Researcher: The target is a DUF6572 domain-containing protein: MRFRRRETGQDFDPSKVDLVAESADGVVELVIVRDAPWTGAESELATFQQKVQTYVSFALDGQMGQQFPDAGGKPWAIVVASTEAAGEPDERTRFVLDALMERLPAHGGQLRVRTVSG

The starting binder is a nanobody, numbered sequentially along its chain: QVQLVESGGGLVRTGGSLRLSCAASGSISGILIAKWYRQAPGLQREWIATISFDGRTNYASSVEGRFTGSRENEETVYLYLNNLEPEDTAVYYCEVIDSDTLESYWGQGTQVTVSS

Structure prediction before any mutation:
């Protein structure tokens, strides 16, 4: 399993992919780490949407295959990995996640949400 | 309704240049990713260029160095075709992914013909 992540203590950067890993079943996982509570604030949602755009572009514009040659052309997923500190997504964020679950399969992607030890 | 239109094709001599346009309108809110393809008679459609939302570009080896993609704005991208050769003769297509809905749209294509 291969990882690329930002350093602890760095600001959330919606223009970057935080982590890339491959699951045991061969799906390339593009991981968004959430380690603060979900608030549903408008600015937080806008930043999250920008992060999603960055990840979709990474998966589909050739970057994934260039940076990780073994990943090219494979099925991929955006994974929202919430720590215990983040808790459950608020209702507004959940609406965005539901929309992504509906739209990503057309592009060979999927949305996964998981809890991780923080 | 037509939501994505390619234009700029035409007849040009070997060594010539053209600029192709891919313009989104209507319900397309913006271009997240634009991809250019071409299809010559009797051949399979070939990916040739990708233009990302932030202006980054990637090219197929067959056109790298001769073709240049650029983003004009959120609704329009270009493909500059330079040093054209007869083997570049094809219908050129643009596919875009909508930045908000992630829906894919295809244009109808624009013909490029390169004469000797």
């Amino acid at each position: 399993m291969r990882f690329r992540r930002r350093e602890t203590g760095q600001d959330f950067d919606p223009s970057k992919v935080d982590l890339v890993a491959e699951s045991a079943d061969g799906v390339v996982e593009l991981v968004i780490v959430r380690d603060a509570p979900w608030t549903g604030a408008e600015s937080e949602l806008a930043t999250f949407q920008q992060k999603v755009q960055t990840y979709v572009s990474f998966a589909l514009d050739g970057q994934m295959g260039q940076q990780f040659p073994d990943a090219g052309g494979k099925p991929w997923a955006i994974v929202v990995a919430s720590t215990e500190a983040a808790g459950e997504p608020d209702e507004r964020t959940r609406f965005v996640l539901d929309a992504l679950m509906e739209r990503l399969p057309a592009h060979g992607g999927q949305l996964r949400v998981r809890t991780v030890s923080g | 309704q037509v939501q994505l239109v390619e234009s700029g094709g035409g007849l040009v001599r070997t060594g010539g240049s053209l600029r192709l346009s891919c313009a989104a309108s209507g319900s397309i809110s913006g271009i997240l990713i634009a991809k250019w393809y071409r299809q010559a008679p009797g051949l399979q459609r070939e990916w040739i260029a990708t233009i990302s939302f932030d202006g980054r570009t990637n090219y197929a080896s067959s056109v790298e160095g001769r073709f240049t993609g650029s983003r004009e704005n959120e609704e329009t991208v270009y493909l500059y075709l330079n040093n054209l050769e007869p083997e570049d003769t094809a219908v050129y297509y643009c596919e875009v992914i909508d930045s908000d809905t992630l829906e894919s749209y295809w244009g109808q294509g624009t013909q490029v013909t390169v004469s000797s």

Modeller: All structures and binding outcomes here are computed from modelled interfaces rather than measured.

Researcher: Could mutating isoleucine 97 to valine in CDR3 cost the binder some of its grip?

Modeller: No, the predicted grip stays about the same. Valine is one carbon smaller but still rests against the target's His107. Binder Arg56 loses its hydrogen bond to target Gln63 at no evident cost. The starting design remains the current lead.

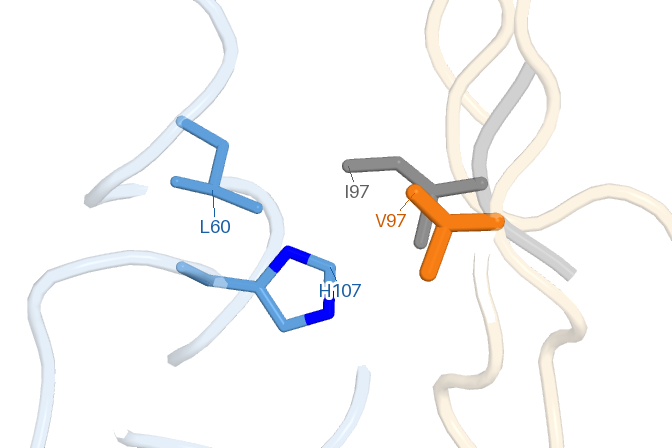
Isoleucine 97 to valine near target Leu60 and His107, with the old side chain gray, the new one orange and target residues blue. Throughout, dashed lines are the polar contacts of just the one model drawn; the text goes by what most predictions agree on, which may be fewer bonds.

Researcher: Would phenylalanine 53 to tryptophan and asparagine 58 to threonine in CDR2, with serine 99 to leucine in CDR3, make binding worse or better?

Modeller: Worse, by prediction. Binder Phe53 lies against target Thr54 and Ser57, whereas tryptophan only grazes the surface. Threonine loses asparagine's hydrogen bonds to target Gln66 and the Asp61 backbone. Leucine adds contact with target Gln53, but binder Leu102 leaves target Val56. No single mutation can be blamed.

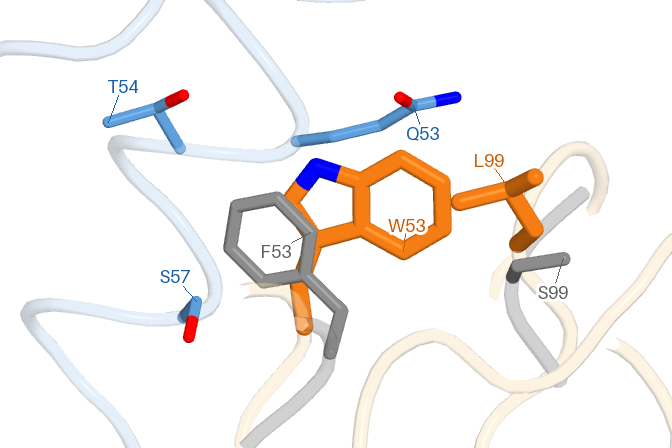
Phenylalanine 53 to tryptophan and serine 99 to leucine, with target Gln53, Thr54 and Ser57.

Researcher: Does combining leucine 32 to threonine and isoleucine 33 to glutamate in CDR1 with serine 52 to leucine in CDR2 improve or worsen binding?

Modeller: It greatly worsens predicted binding, and the variant cannot be placed reliably. In the current lead, Leu32 and Ile33 cover the target helix at Gln53, Val56, Ser57 and Leu60, while binder Ser52 hydrogen-bonds to target Asp61. Lost hydrophobic packing and added bulk at 52 could both contribute.

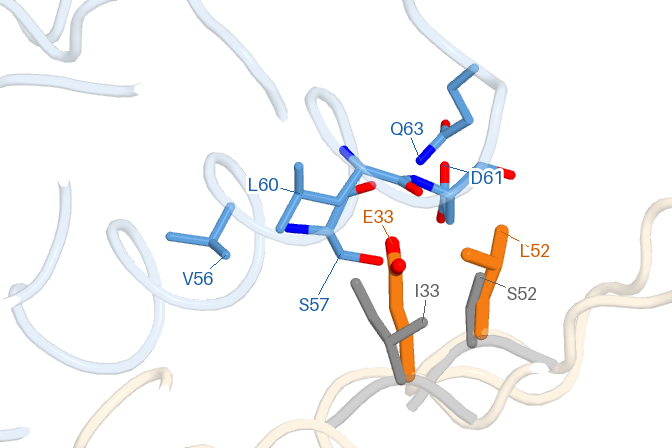
Isoleucine 33 to glutamate and serine 52 to leucine, overlaid on the earlier pose, with target Ser57, Leu60 and Asp61.

Researcher: Is the binder worse than the current lead after arginine 56 to leucine in CDR2?

Modeller: Yes, it is predicted to bind worse. Leucine still touches target Gln63, but cannot hydrogen-bond to it or keep arginine's salt bridge to target Asp61. The lost charge pairing is the likelier cause.

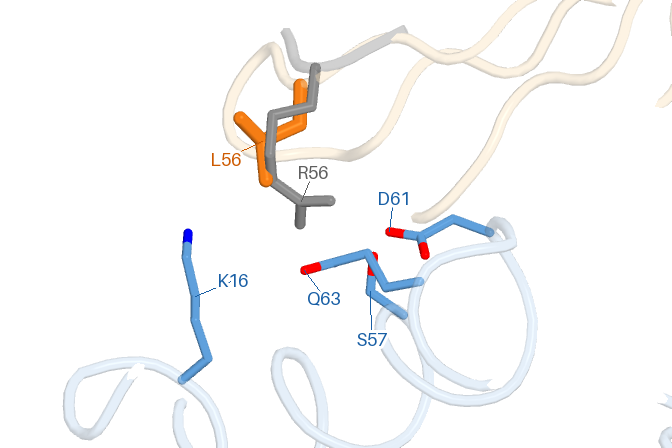
Arginine 56 to leucine, with target Asp61 and Gln63.

Researcher: Weaker or stronger: the binder with phenylalanine 53 to tyrosine, serine 99 to aspartate and threonine 101 to aspartate?

Modeller: Much weaker in the model, with no dependable binding arrangement. The mutations add a hydroxyl to the ring facing target Thr54 and Ser57, and two negative charges to CDR3. Burying these groups may be costly, but there are no trustworthy contacts to confirm that.

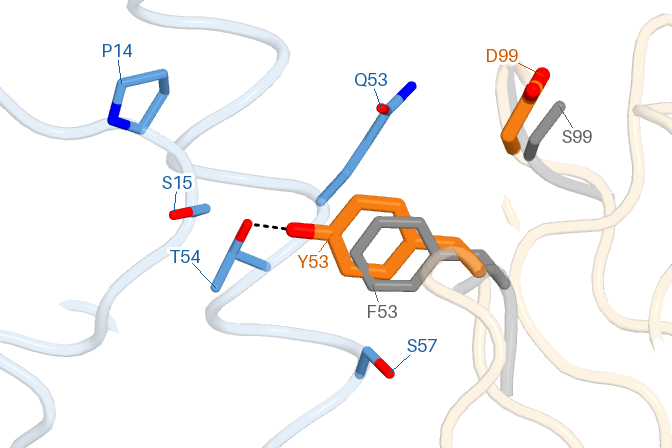
Phenylalanine 53 to tyrosine and serine 99 to aspartate, with target Gln53, Thr54 and Ser57.

Researcher: Could threonine 101 to aspartate alone cost the binder some grip?

Modeller: Yes, the predicted grip loosens. Threonine only brushes target Arg103, while aspartate gains a backbone hydrogen bond to it. Binder Arg56 loses its bond to target Gln63, but that loss is harmless in the valine 97 variant, so the contacts leave this result unexplained.

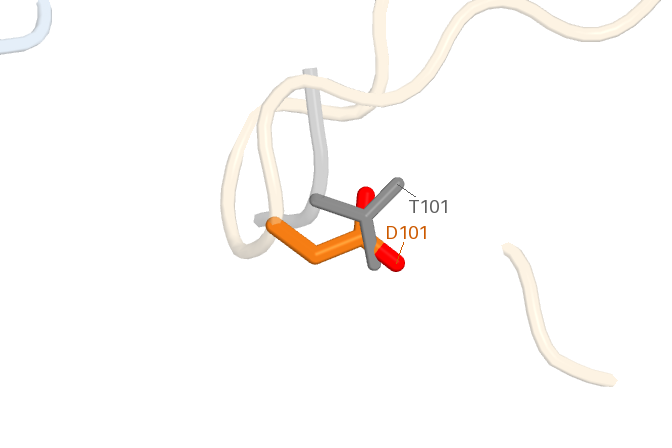
Threonine 101 to aspartate, with no target residue close enough to show.

Researcher: Would isoleucine 33 to valine, phenylalanine 53 to methionine and serine 99 to lysine make binding worse or better?

Modeller: Better, by prediction, and this variant becomes the current lead. Valine keeps contact with target Ser57 but not Leu60, and methionine lies against target Gln53 instead of Thr54 and Ser57. Lysine keeps the backbone hydrogen bond to that same Gln53 and adds packing, while binder Asp100 gains a hydrogen bond to it. Closer engagement of this glutamine may explain the gain, though no one mutation can take the credit.

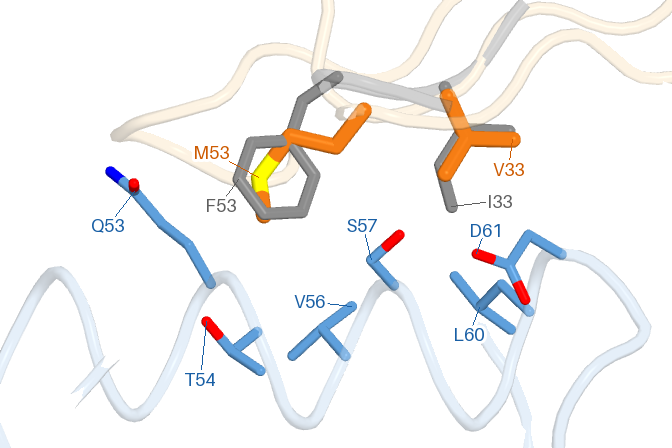
Isoleucine 33 to valine and phenylalanine 53 to methionine, with target Gln53, Thr54, Ser57 and Leu60.

Researcher: Can you tell me whether methionine 53 to glycine improves or worsens binding?

Modeller: Neither; it looks neutral in the model. Removing the side chain ends its contact with target Gln53, suggesting that this packing is dispensable. The current lead keeps methionine.

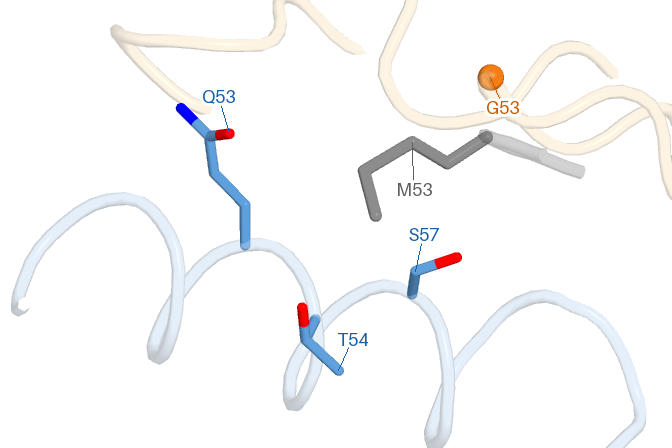
Methionine 53 to glycine, with target Gln53, Thr54 and Ser57.

Researcher: Is the binder worse after serine 52 to histidine, lysine 99 to glutamine and leucine 102 to tyrosine?

Modeller: Yes, predicted binding is far worse, and no convincing complex forms. Histidine may crowd target Asp61, where serine fits. Glutamine replaces the lysine lying along target Gln53, and tyrosine enlarges a CDR3 residue resting on target Val56 and Arg103. Their effects cannot be separated here.

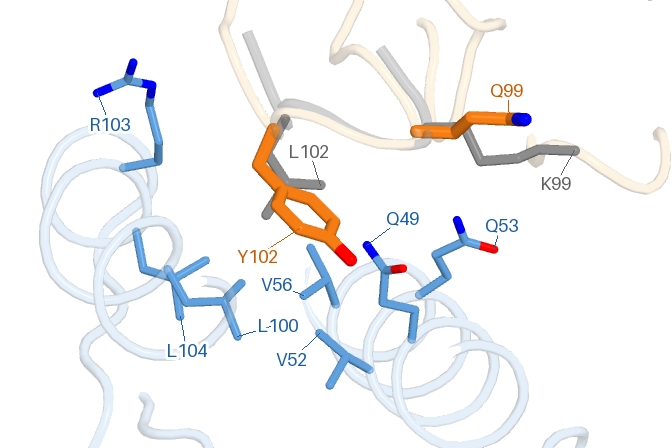
Leucine 102 to tyrosine and lysine 99 to glutamine, with target Gln53, Val56 and Arg103.

Researcher: Weaker or stronger: the binder with only serine 52 to phenylalanine?

Modeller: Far weaker, by prediction. This mutation alone leaves the binder without a reliable placement. Serine sits against target Asp61 and hydrogen-bonds to it, and a large nonpolar ring probably has no room there.

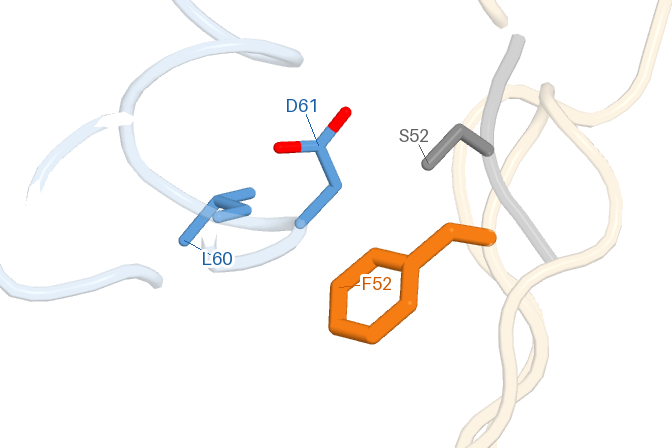
Serine 52 to phenylalanine, with target Leu60 and Asp61.

Researcher: Could lysine 99 to aspartate cost the binder some grip?

Modeller: Yes, the modelled grip loosens sharply. The backbone hydrogen bond to target Gln53 survives, but the packing against it disappears, as does its bond with binder Asp100. Aspartate lacks lysine's long carbon chain, and adjacent negative charges may unsettle the loop.

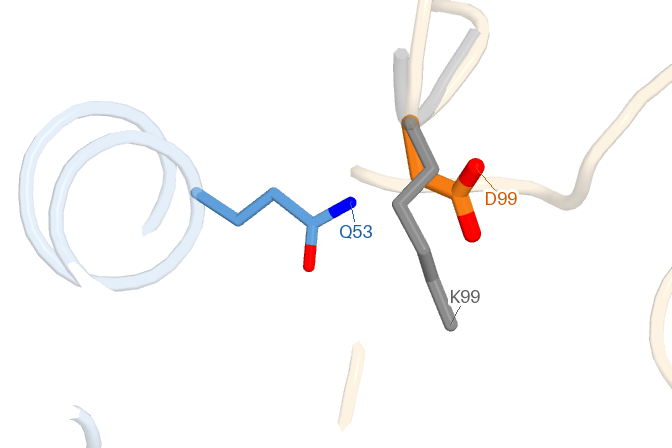
Lysine 99 to aspartate, with target Gln53.

Researcher: Do serine 52 to glutamate, asparagine 58 to lysine and aspartate 100 to leucine together improve or worsen binding?

Modeller: They worsen predicted binding severely, leaving the binder's position uncertain. All three original residues form hydrogen bonds, between them reaching target Asp61, Gln66 and Gln53. Glutamate would also bring bulk and negative charge beside Asp61, one plausible cause among several.

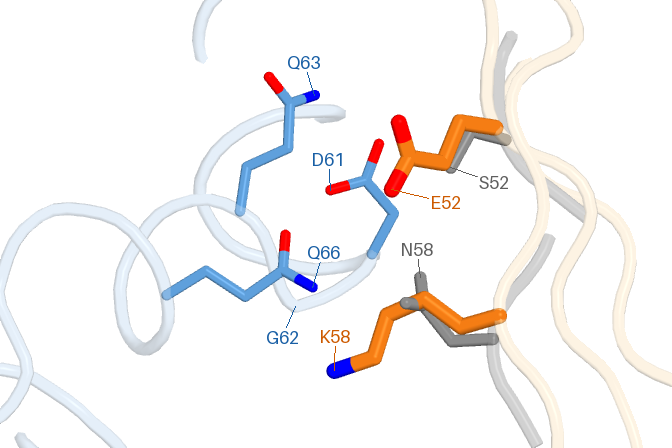
Asparagine 58 to lysine and serine 52 to glutamate, with target Asp61, Gly62, Gln63 and Gln66.

Researcher: Is the binder worse than the current lead after leucine 102 to phenylalanine?

Modeller: No, it is expected to bind about the same. Phenylalanine keeps contact with target Val56 and the backbone hydrogen bond to His107, and trades packing against target Arg103 for Val52 and Leu100. Binder Thr101 loses a backbone hydrogen bond to target Arg103. Gains and losses seem to cancel, and leucine stays.

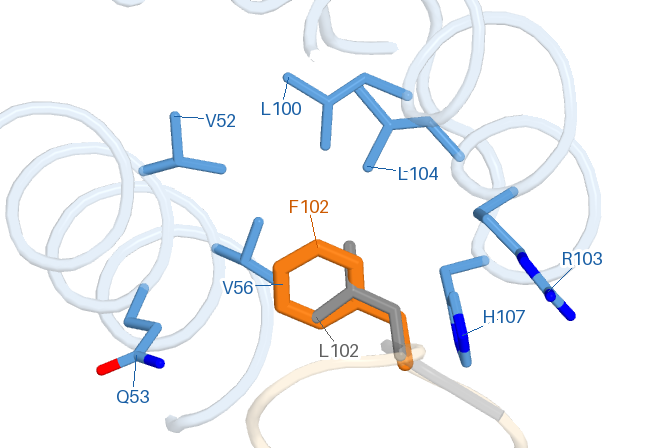
Leucine 102 to phenylalanine, with target Val52, Val56, Leu100, Arg103 and His107.

Researcher: Weaker or stronger: the binder with serine 52 to glycine?

Modeller: Stronger in the model, making this the current lead. Glycine gives up the hydrogen bond to target Asp61 and only skims it and Ser57, while binder Met53 gains a backbone hydrogen bond to target Ser57. Removing the side chain may let CDR2 settle closer. That apparently outweighs binder Asp54 approaching the like-charged Asp61, and binder Lys35 losing its bond to the target's Leu60 backbone.

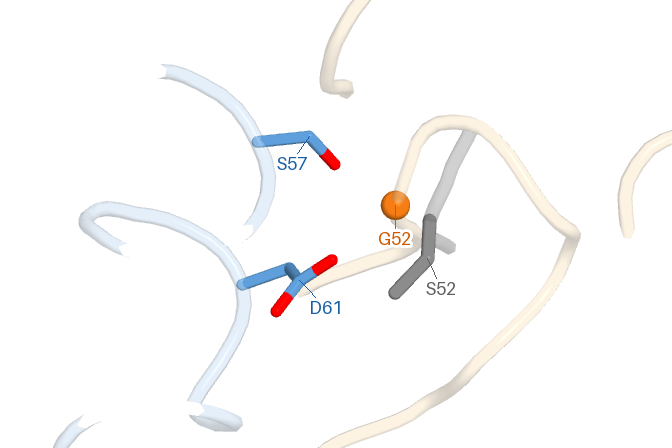
Serine 52 to glycine, with target Ser57 and Asp61.

Researcher: Could isoleucine 97 to glutamine cost the binder some grip?

Modeller: Yes, the predicted grip loosens greatly, and no credible arrangement emerges. Isoleucine rests against target His107, as valine does in the earlier variant. A longer, polar amide probably suits this spot poorly.

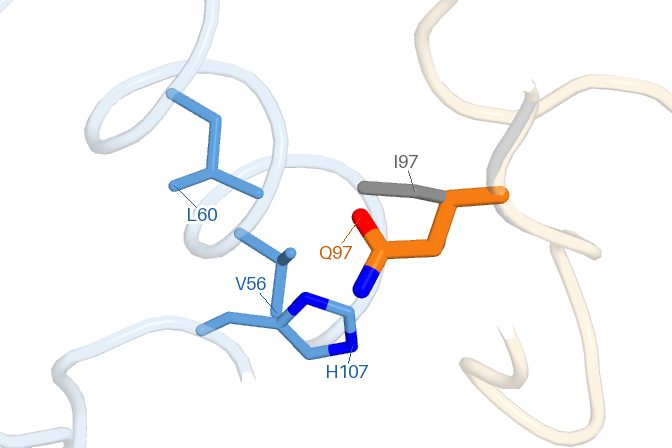
Isoleucine 97 to glutamine, overlaid on the earlier pose, with target Val56, Leu60 and His107.

Researcher: Would glycine 52 to tyrosine, lysine 99 to glycine and leucine 102 to phenylalanine make binding worse or better?

Modeller: Far worse, by prediction, with no well-defined complex. Phenylalanine 102 is tolerated alone in an earlier variant, so suspicion falls on tyrosine crowding target Asp61 and glycine removing the packing against target Gln53. Neither is isolated here.

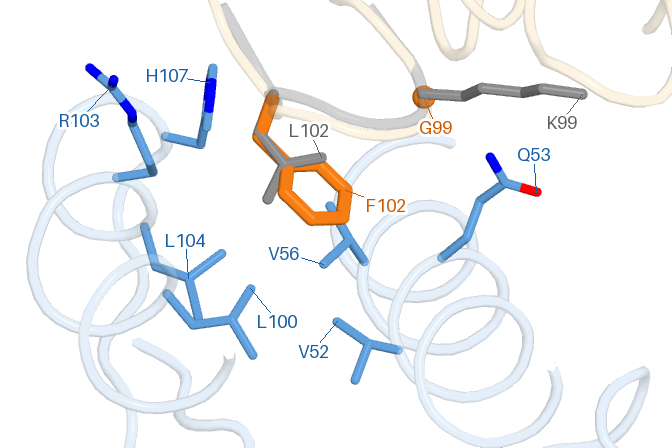
Leucine 102 to phenylalanine and lysine 99 to glycine, with target Gln53, Val56, Leu100 and His107.

Researcher: Which design is best overall?

Modeller: The one carrying isoleucine 33 to valine, serine 52 to glycine, phenylalanine 53 to methionine and serine 99 to lysine. It is predicted to bind far better than the start, with moderate confidence in its interface.

Its sequence is: QVQLVESGGGLVRTGGSLRLSCAASGSISGILVAKWYRQAPGLQREWIATIGMDGRTNYASSVEGRFTGSRENEETVYLYLNNLEPEDTAVYYCEVIDKDTLESYWGQGTQVTVSS

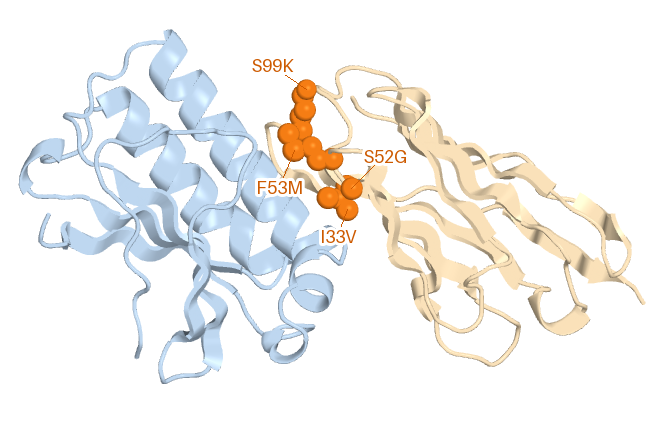
The final complex, with the target pale blue, the binder pale orange and the mutated side chains as orange spheres.

Researcher: What does this target want from a binder?

Modeller: The predictions favor hydrophobic side chains against its helices: binder Leu32 and Val33 along target Gln53 to Leu60, Ile97 against target His107, and Leu102 against target Val56 and Arg103. Valine at 97 and phenylalanine at 102 are tolerated, while 32 and 33 are never varied alone.

Among polar contacts, they favor binder Lys99 and Asp100 around target Gln53. Binder Glu103 pairs with target Arg103, though its contribution is untested. Arginine is preferred to leucine at binder position 56, although in the final model it engages target Gln63 without the Asp61 salt bridge. Binder position 52 does best as glycine, while the methionine side chain at 53 appears optional.

The predictions argue against bulk at binder position 52, glutamine at 97, and aspartate at 99 or 101.